The target was a PBECR4 domain-containing protein from Fusobacterium, possibly a single domain of it. Its binding site spanned helices, strands and loops, mixing nonpolar patches with charged side chains.

Target sequence: MNDKTKLIENLIKAKKIYDKYLLNKDFLYVFKNKLNNKFEFFEMKCVRSNFLHLTGVETKIKALDFYKNLEKNRIPLDAINYKRNGTTKLKLQIFDRLPLLISTPVQVCFQDDFFTLKLEVDILLNKPVIDRKDIVLGLKQMENFDFFVPASILKEEPQKIGKNFSRVLFILEKNKGDKKYSTIKYRVKDIKFNKILNSINCDLIDKELLLI

Starting minibinder, 67 residues in three helices: ARISAGLRDRRRRRRRRRQKLSRAQLRRRRRLQERLRRLLARDDGDGNDDDADEEERLFEELLYGDD

Predicted structure:
């Protein structure tokens, strides 16, 4: 079987996962900052054009067109390559773990605390070390906007690439275009959800979630 | 607020981006950012595919274009 035919098959599998769990969803991560113990939050927005960058595939096809052509099963085999450093294969192997980062316990690390400047992302989002999962999602902030997008998947142990990881306490979800978050994807047990959400000066949360 | 104040203050790329871009490039980026703000704020009851495509092409240009 042609190696690029297998690549297409793995891209189709990855797209099904992306479409099911992330596409056209916004996520709000509420965390306790490790360094100052304050509760903080940020948004991640997921759109079609983010998909290409998560795969690490080498191509001249623009990211939105890549998504659309993959959906129609019209990507020419000669238009795509694995990256020579092997990261494309690794990213696709762990792509099905990506839903864990929107619905289960996670930690975040900010660029100030990365051990390397080679990572072109602003936030690392990953499973806690004790879970022994080596999927890391790198997020980029849109310049002059108050949200992030998924930009890169890394198969790495988080403690090798950053420090001072902060525990995420709540993950909220909304559909793209909705103004407020009303779906809880994850919350830590035995924590005063409503009290914390009322305290963080966030105007993105549906009033129903803020009621005691 | 749509992002915690501490995270807003963590921006560290301001100096490098400013040093790389000409005045004309900065004006172009500001226009693209303003167009994206309008697209993100739209009342999307009509499901316009062209607007959604433009929004995502602007994501790509602003995230990965010119650098």

All structures and binding effects here were model predictions, and experiments might show otherwise. Each step applied swaps to the best design so far, and they were carried forward only if they improved on it.

## Step 1: E60D/L63A

In the binder's third helix, Glu60 hydrogen-bonded to target His53 and touched Ser49 and Ala63. Binder Leu63 lay against target Lys140, Met142 and Val149. Compared with the starting design, E60D/L63A produced far looser predicted binding.

Asp60 kept the His53 bond, but the binder's new alanine retained only a backbone hydrogen bond to Lys140. Losing leucine's nonpolar bulk was a plausible cause, though neither swap was tested alone.

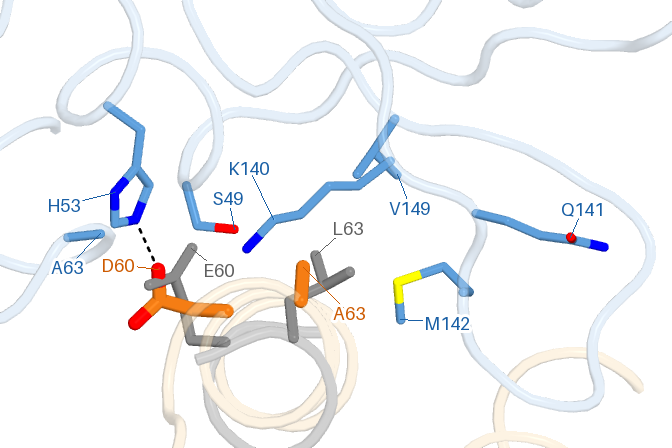
E60D/L63A near target His53, Lys140, Met142 and Val149, with old side chains gray, new ones orange and target residues blue. Throughout, dashed lines are the polar contacts of just the one model drawn; the discussion ignores those that don't recur across predictions.

## Step 2: R11E/E56K/Y64S

Binder Arg11 hydrogen-bonded to the backbone of target Phe145, and Tyr64 rested on target His53 and Lys140. Binder Glu56 formed a salt bridge with target Arg48 and hydrogen bonds to the Arg48 and Ser49 backbone. The prediction for R11E/E56K/Y64S: a far worse binder.

No reliable bound arrangement emerged. Lysine cannot accept those hydrogen bonds and would repel Arg48, which may have contributed.

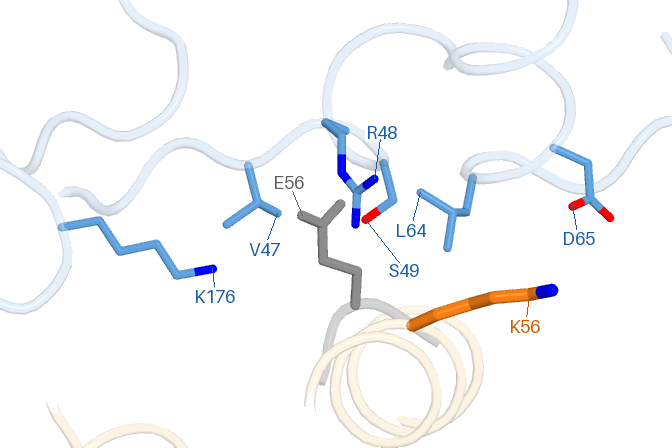
E56K laid onto the earlier design's pose, near target Val47, Arg48, Ser49 and Leu64.

## Step 3: R17N/R29Y/A52Y

Binder Arg29 paired with target Glu143, Ala52 grazed target Arg48, and Arg17 had no lasting partner. In terms of predicted binding, R17N/R29Y/A52Y made the binder inferior to the best design so far.

Tyr29 leaned on Glu143 without complementing its charge, while Asn17 and Tyr52 added little. Binder Arg10 also lost its salt bridge to target Asp112, so weaker charge pairing was a possible cause.

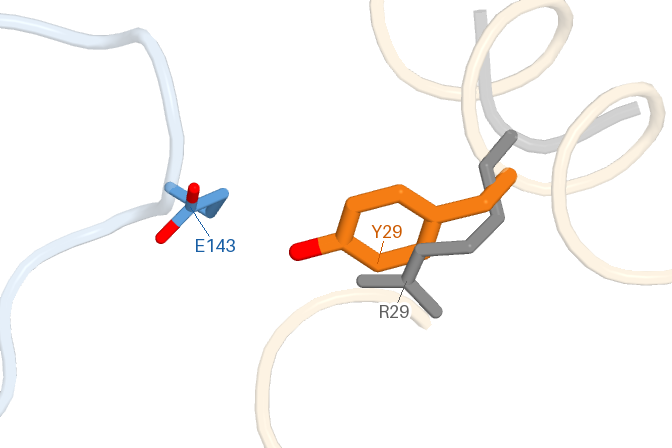
R29Y beside target Glu143.

## Step 4: D53N/L63M/Y64H

Binder Asp53 formed salt bridges with target Arg48 and Lys68, while Leu63 and Tyr64 both met target Lys140. The computed outcome of D53N/L63M/Y64H for engagement of the target was a loss.

Asn53 replaced the salt bridges with hydrogen bonds. Met63 kept leucine's partners, but His64 lost Lys140. Removing an acid beside two basic residues, shrinking the ring, or both probably hurt.

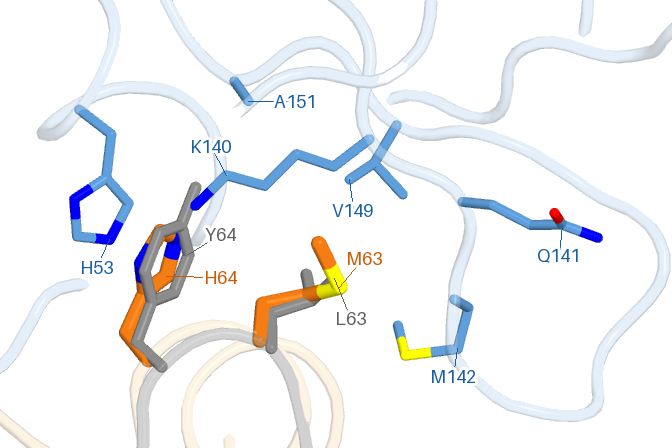
L63M/Y64H near target His53, Lys140, Met142 and Val149.

## Step 5: R10F/F59I

Binder Arg10 touched target Phe110 and paired with Asp112. Binder Phe59 sat among target Val47, Met142, Phe147 and Val149. Here R10F/F59I kept predicted binding about steady.

Phe10 lay along target Phe110, Gln111 and Asp112, and Ile59 reached only Met142. Either the ring at position 59 was dispensable or the swaps offset each other.

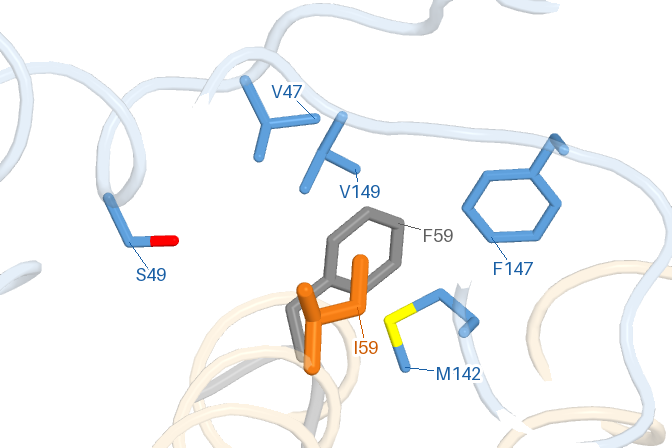
F59I near target Val47, Met142, Phe147 and Val149.

## Step 6: A1S/R10F/A52T

The backbone of binder Ala1 hydrogen-bonded to target Asp203. Arg10 met target Phe110 and Asp112, and Ala52 brushed target Arg48. In silico, the A1S/R10F/A52T variant's affinity was on par with the best design so far.

Ser1 gave up the Asp203 bonds, Thr52 stayed peripheral, and Phe10 settled against target Asp122, Gln141 and Phe148. The bonds at the binder's tip seemed expendable.

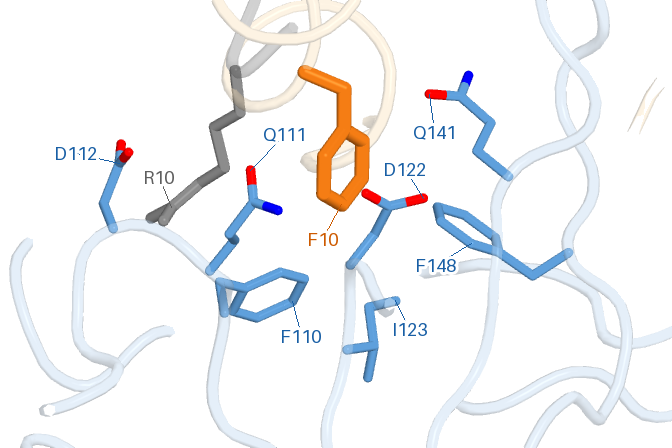
R10F near target Phe110, Asp122, Gln141 and Phe148.

## Step 7: R2K/A52L/E56F

Binder Arg2 paired with target Glu43. Ala52 sat at the edge of target Arg48, which Glu56 gripped by both side chain and backbone. Against the best design so far, R2K/A52L/E56F produced much looser modelled binding.

The binder could not be placed with confidence. Phenylalanine offers neither glutamate's charge nor its hydrogen bonds, so suspicion again fell on position 56, without proof.

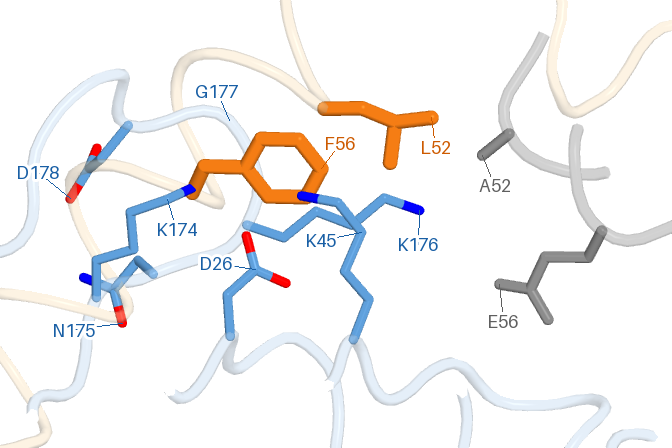
A52L/E56F laid onto the earlier design's pose, with target Asp26, Lys45, Lys174 and Lys176.

## Step 8: L40F/D53W/L63N

Binder Leu40 rested on target Phe145 and Phe147, Asp53 bridged target Arg48 and Lys68, and Leu63 covered the patch around target Met142. L40F/D53W/L63N: a much worse binder, as computed.

No trustworthy pose was available to explain this. Crowding by larger rings, lost salt bridges and a polar amide on a greasy patch were all candidates.

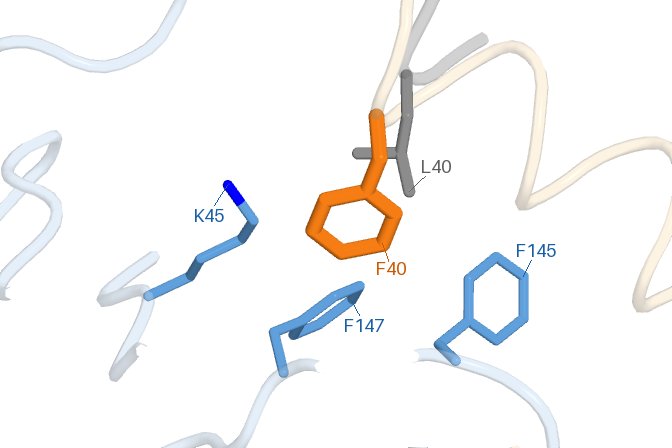
L40F laid onto the earlier design's pose, near target Lys45, Phe145 and Phe147.

## Step 9: S4D/L7W/R8N

Binder Ser4 hydrogen-bonded to the backbone of target Phe41, Leu7 nestled among target Phe31, Phe42 and Phe110, and Arg8 paired with target Asp146. For binding the target, S4D/L7W/R8N was predicted to leave the binder level with the best design so far.

The pose shifted. Trp7 touched only Phe110, while Asp4 and Asn8 found no stable partners, suggesting that this end of the binder was adaptable.

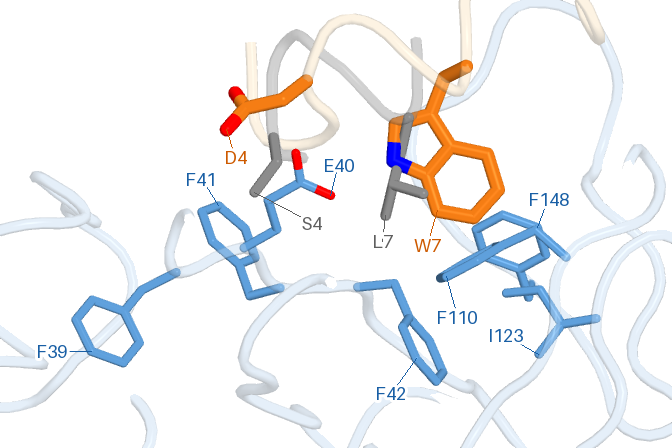
S4D/L7W near target Glu40, Phe41, Phe42 and Phe110.

## Step 10: R23P/R38E

Neither Arg23 nor Arg38, in the binder's second helix, consistently touched the target. The modelled outcome of R23P/R38E was essentially no change in engagement.

Pro23 and Glu38 also stayed off the interface, probably explaining the tolerance, although binder Arg2 and Ser4 lost some contacts.

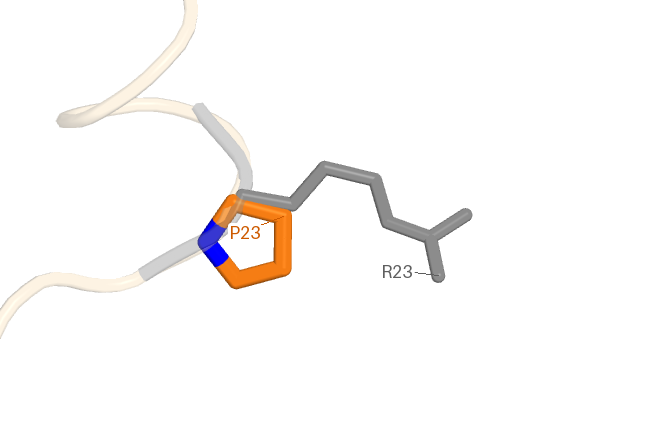
R23P, with no target residue close enough to draw.

## Step 11: R12T/Q33T/Y64D

Binder Arg12 touched target Gln111, and Tyr64 lay on target His53 and Lys140. Binder Gln33 hydrogen-bonded to target Asn144 and the Glu143 backbone. Here R12T/Q33T/Y64D lowered predicted binding.

Thr33 kept only a contact with target Phe145, Thr12 and Asp64 scarcely reached the target, and binder Glu60 lost its His53 bond. The shorter side chains likely covered too little surface.

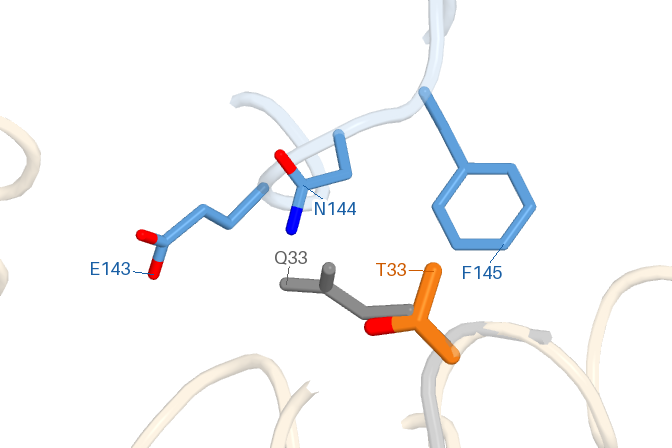
Q33T beside target Glu143, Asn144 and Phe145.

## Step 12: R2N/R13S

Binder Arg2 paired with target Glu43 but also sat near the like-charged Lys45. Binder Arg13 had no regular partner. In silico, the R2N/R13S variant's affinity roughly matched the best design so far.

Asn2 skimmed target Ile200 and Asn201, Ser13 stayed free, and binder Ala1 lost its hydrogen bonds. Attraction and repulsion at Arg2 may have nearly cancelled.

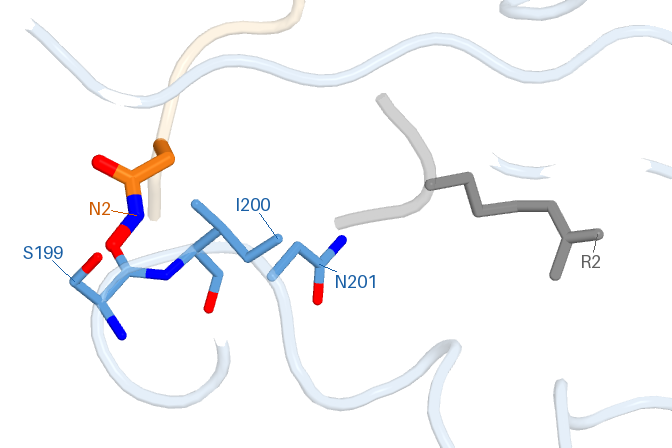
R2N near target Ser199, Ile200 and Asn201, with the old binder laid onto the new pose.

## Step 13: L7V/F59I/E60D

Binder Leu7 touched target Phe31, Phe42 and Phe110, Phe59 occupied the patch around target Met142, and Glu60 met target Ser49, His53 and Ala63. Compared with the best design so far, L7V/F59I/E60D produced tighter predicted binding and was carried forward.

Val7 traded Phe42 for target Phe148, Ile59 kept only Met142, and Asp60 kept only the His53 bond. Binder Arg10 gained a salt bridge to target Glu40. The first helix may have seated better with valine, but no swap was isolated, and the contacts did not clearly explain the gain.

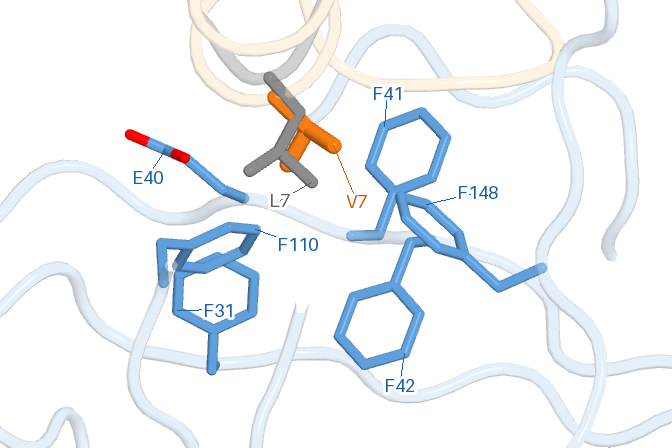
L7V among target Phe31, Phe42, Phe110 and Phe148.

## Step 14: R11A/R29K

In the updated binder, Arg11 touched target Gln141, bonded to the Phe145 backbone and paired with Asp146. Binder Arg29 now lacked a steady partner. R11A/R29K: a better binder by prediction, and the new best design so far.

Ala11 hardly met the target, while Lys29 formed a salt bridge with target Glu143. Binder Arg15 and Arg17 gained bridges to target Glu143 and Asp112, respectively. Trimming one arginine may have let its neighbours pair more favorably, though the lysine could equally have helped.

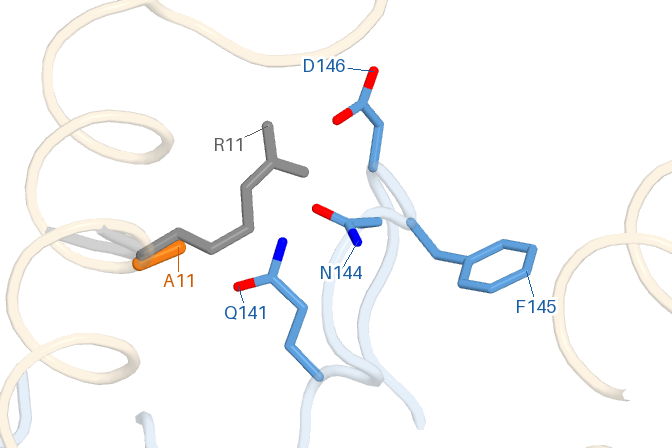
R11A near target Gln141, Phe145 and Asp146.

## Step 15: R10F/R17E/Y64F

Binder Arg10 and Arg17 paired with target Glu40 and Asp112, respectively, and Tyr64 rested on target His53 and Lys140. In terms of expected binding, R10F/R17E/Y64F left the binder inferior to the best design so far.

Phe10 spread over the surface around target Phe110, and Phe64 kept tyrosine's partners. Glu17 disengaged, and binder Arg14 and Arg15 lost contacts. Reversing a charge that faced an acidic surface was a likely contributor.

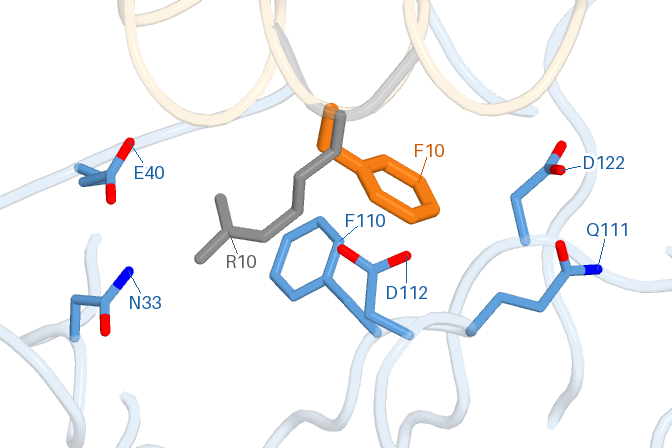
R10F near target Glu40, Phe110, Gln111 and Asp112.

## Step 16: R18F/D60T

Binder Arg18 formed a salt bridge with target Asp122, and Asp60 hydrogen-bonded to target His53. The predicted outcome of R18F/D60T for target engagement was a loss.

Phe18 found no lasting contact, and Thr60 bonded to target Ser49 instead of His53. Either lost polar link could have accounted for the decline.

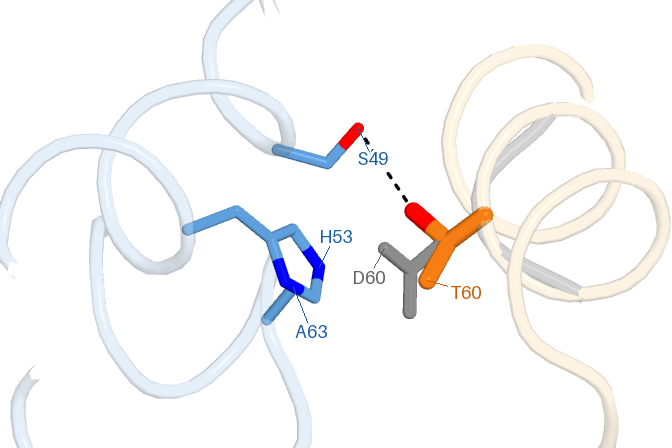
D60T near target Ser49, His53 and Ala63.

## Step 17: I3M/R10F

Binder Ile3 touched target Asp146, while Arg10 met target Glu40 and Phe110. In silico, the I3M/R10F variant's affinity was about equal to that of the best design so far.

Met3 stayed on Asp146, and Phe10 lay against target Phe110, Gln111, Asp112 and Asp122. Broader packing may have made up for the lost salt bridge.

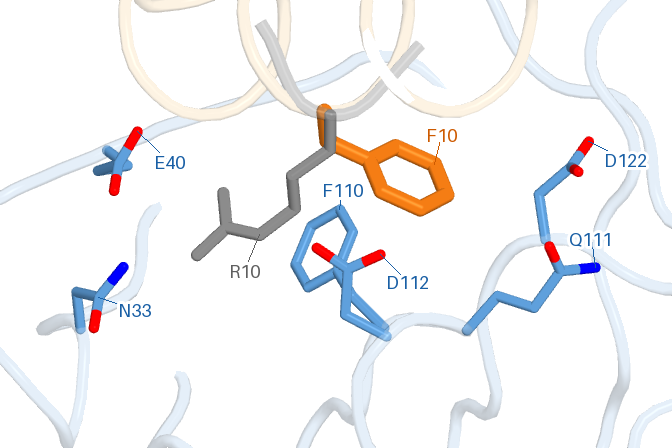
R10F near target Glu40, Phe110, Asp112 and Asp122.

## What the predictions favored

The best design overall came from step 14 and carried L7V/R11A/R29K/F59I/E60D.

Final sequence: ARISAGVRDRARRRRRRRQKLSRAQLRRKRRLQERLRRLLARDDGDGNDDDADEEERLIDELLYGDD

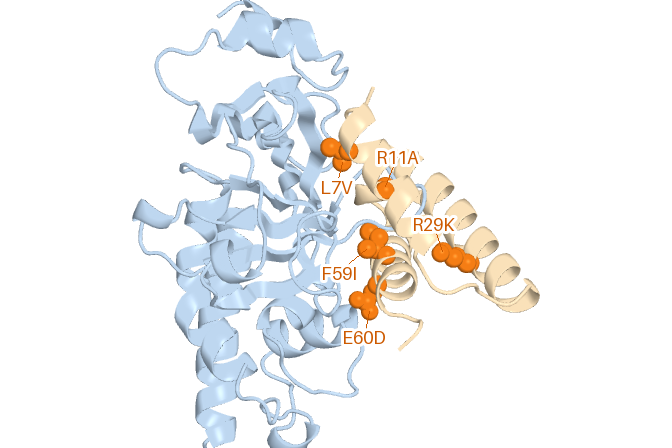
The whole final complex, with the target pale blue, the binder pale orange and side chains differing from the start as orange spheres.

The binder's third helix appeared to anchor the interface, although grouped swaps left each residue's role an inference. The predictions favored acids at binder positions 53 and 56 facing target Arg48, and an acid at 60 for target His53. They also favored leucine at 63 against target Met142 and a large aromatic ring at 64 over target His53 and Lys140. Isoleucine sufficed at 59.

In the second helix, the favored design kept Gln33, Leu36 and Leu40 on the target loop around Phe145, with Lys29 facing target Glu143. In and just after the first helix, it placed a nonpolar residue at 7 among the target's phenylalanines, a small one at 11, and arginines at 13, 14, 15, 17 and 18 toward target Asp112, Asp122 and Glu143. The binder's first four positions and position 10 tolerated change.

The predictions argued against removing the acids at binder positions 53, 56 and 60, putting small or polar residues at 63, shrinking 64, or giving up positive charges that paired with the target's acids at 17, 18 and 29.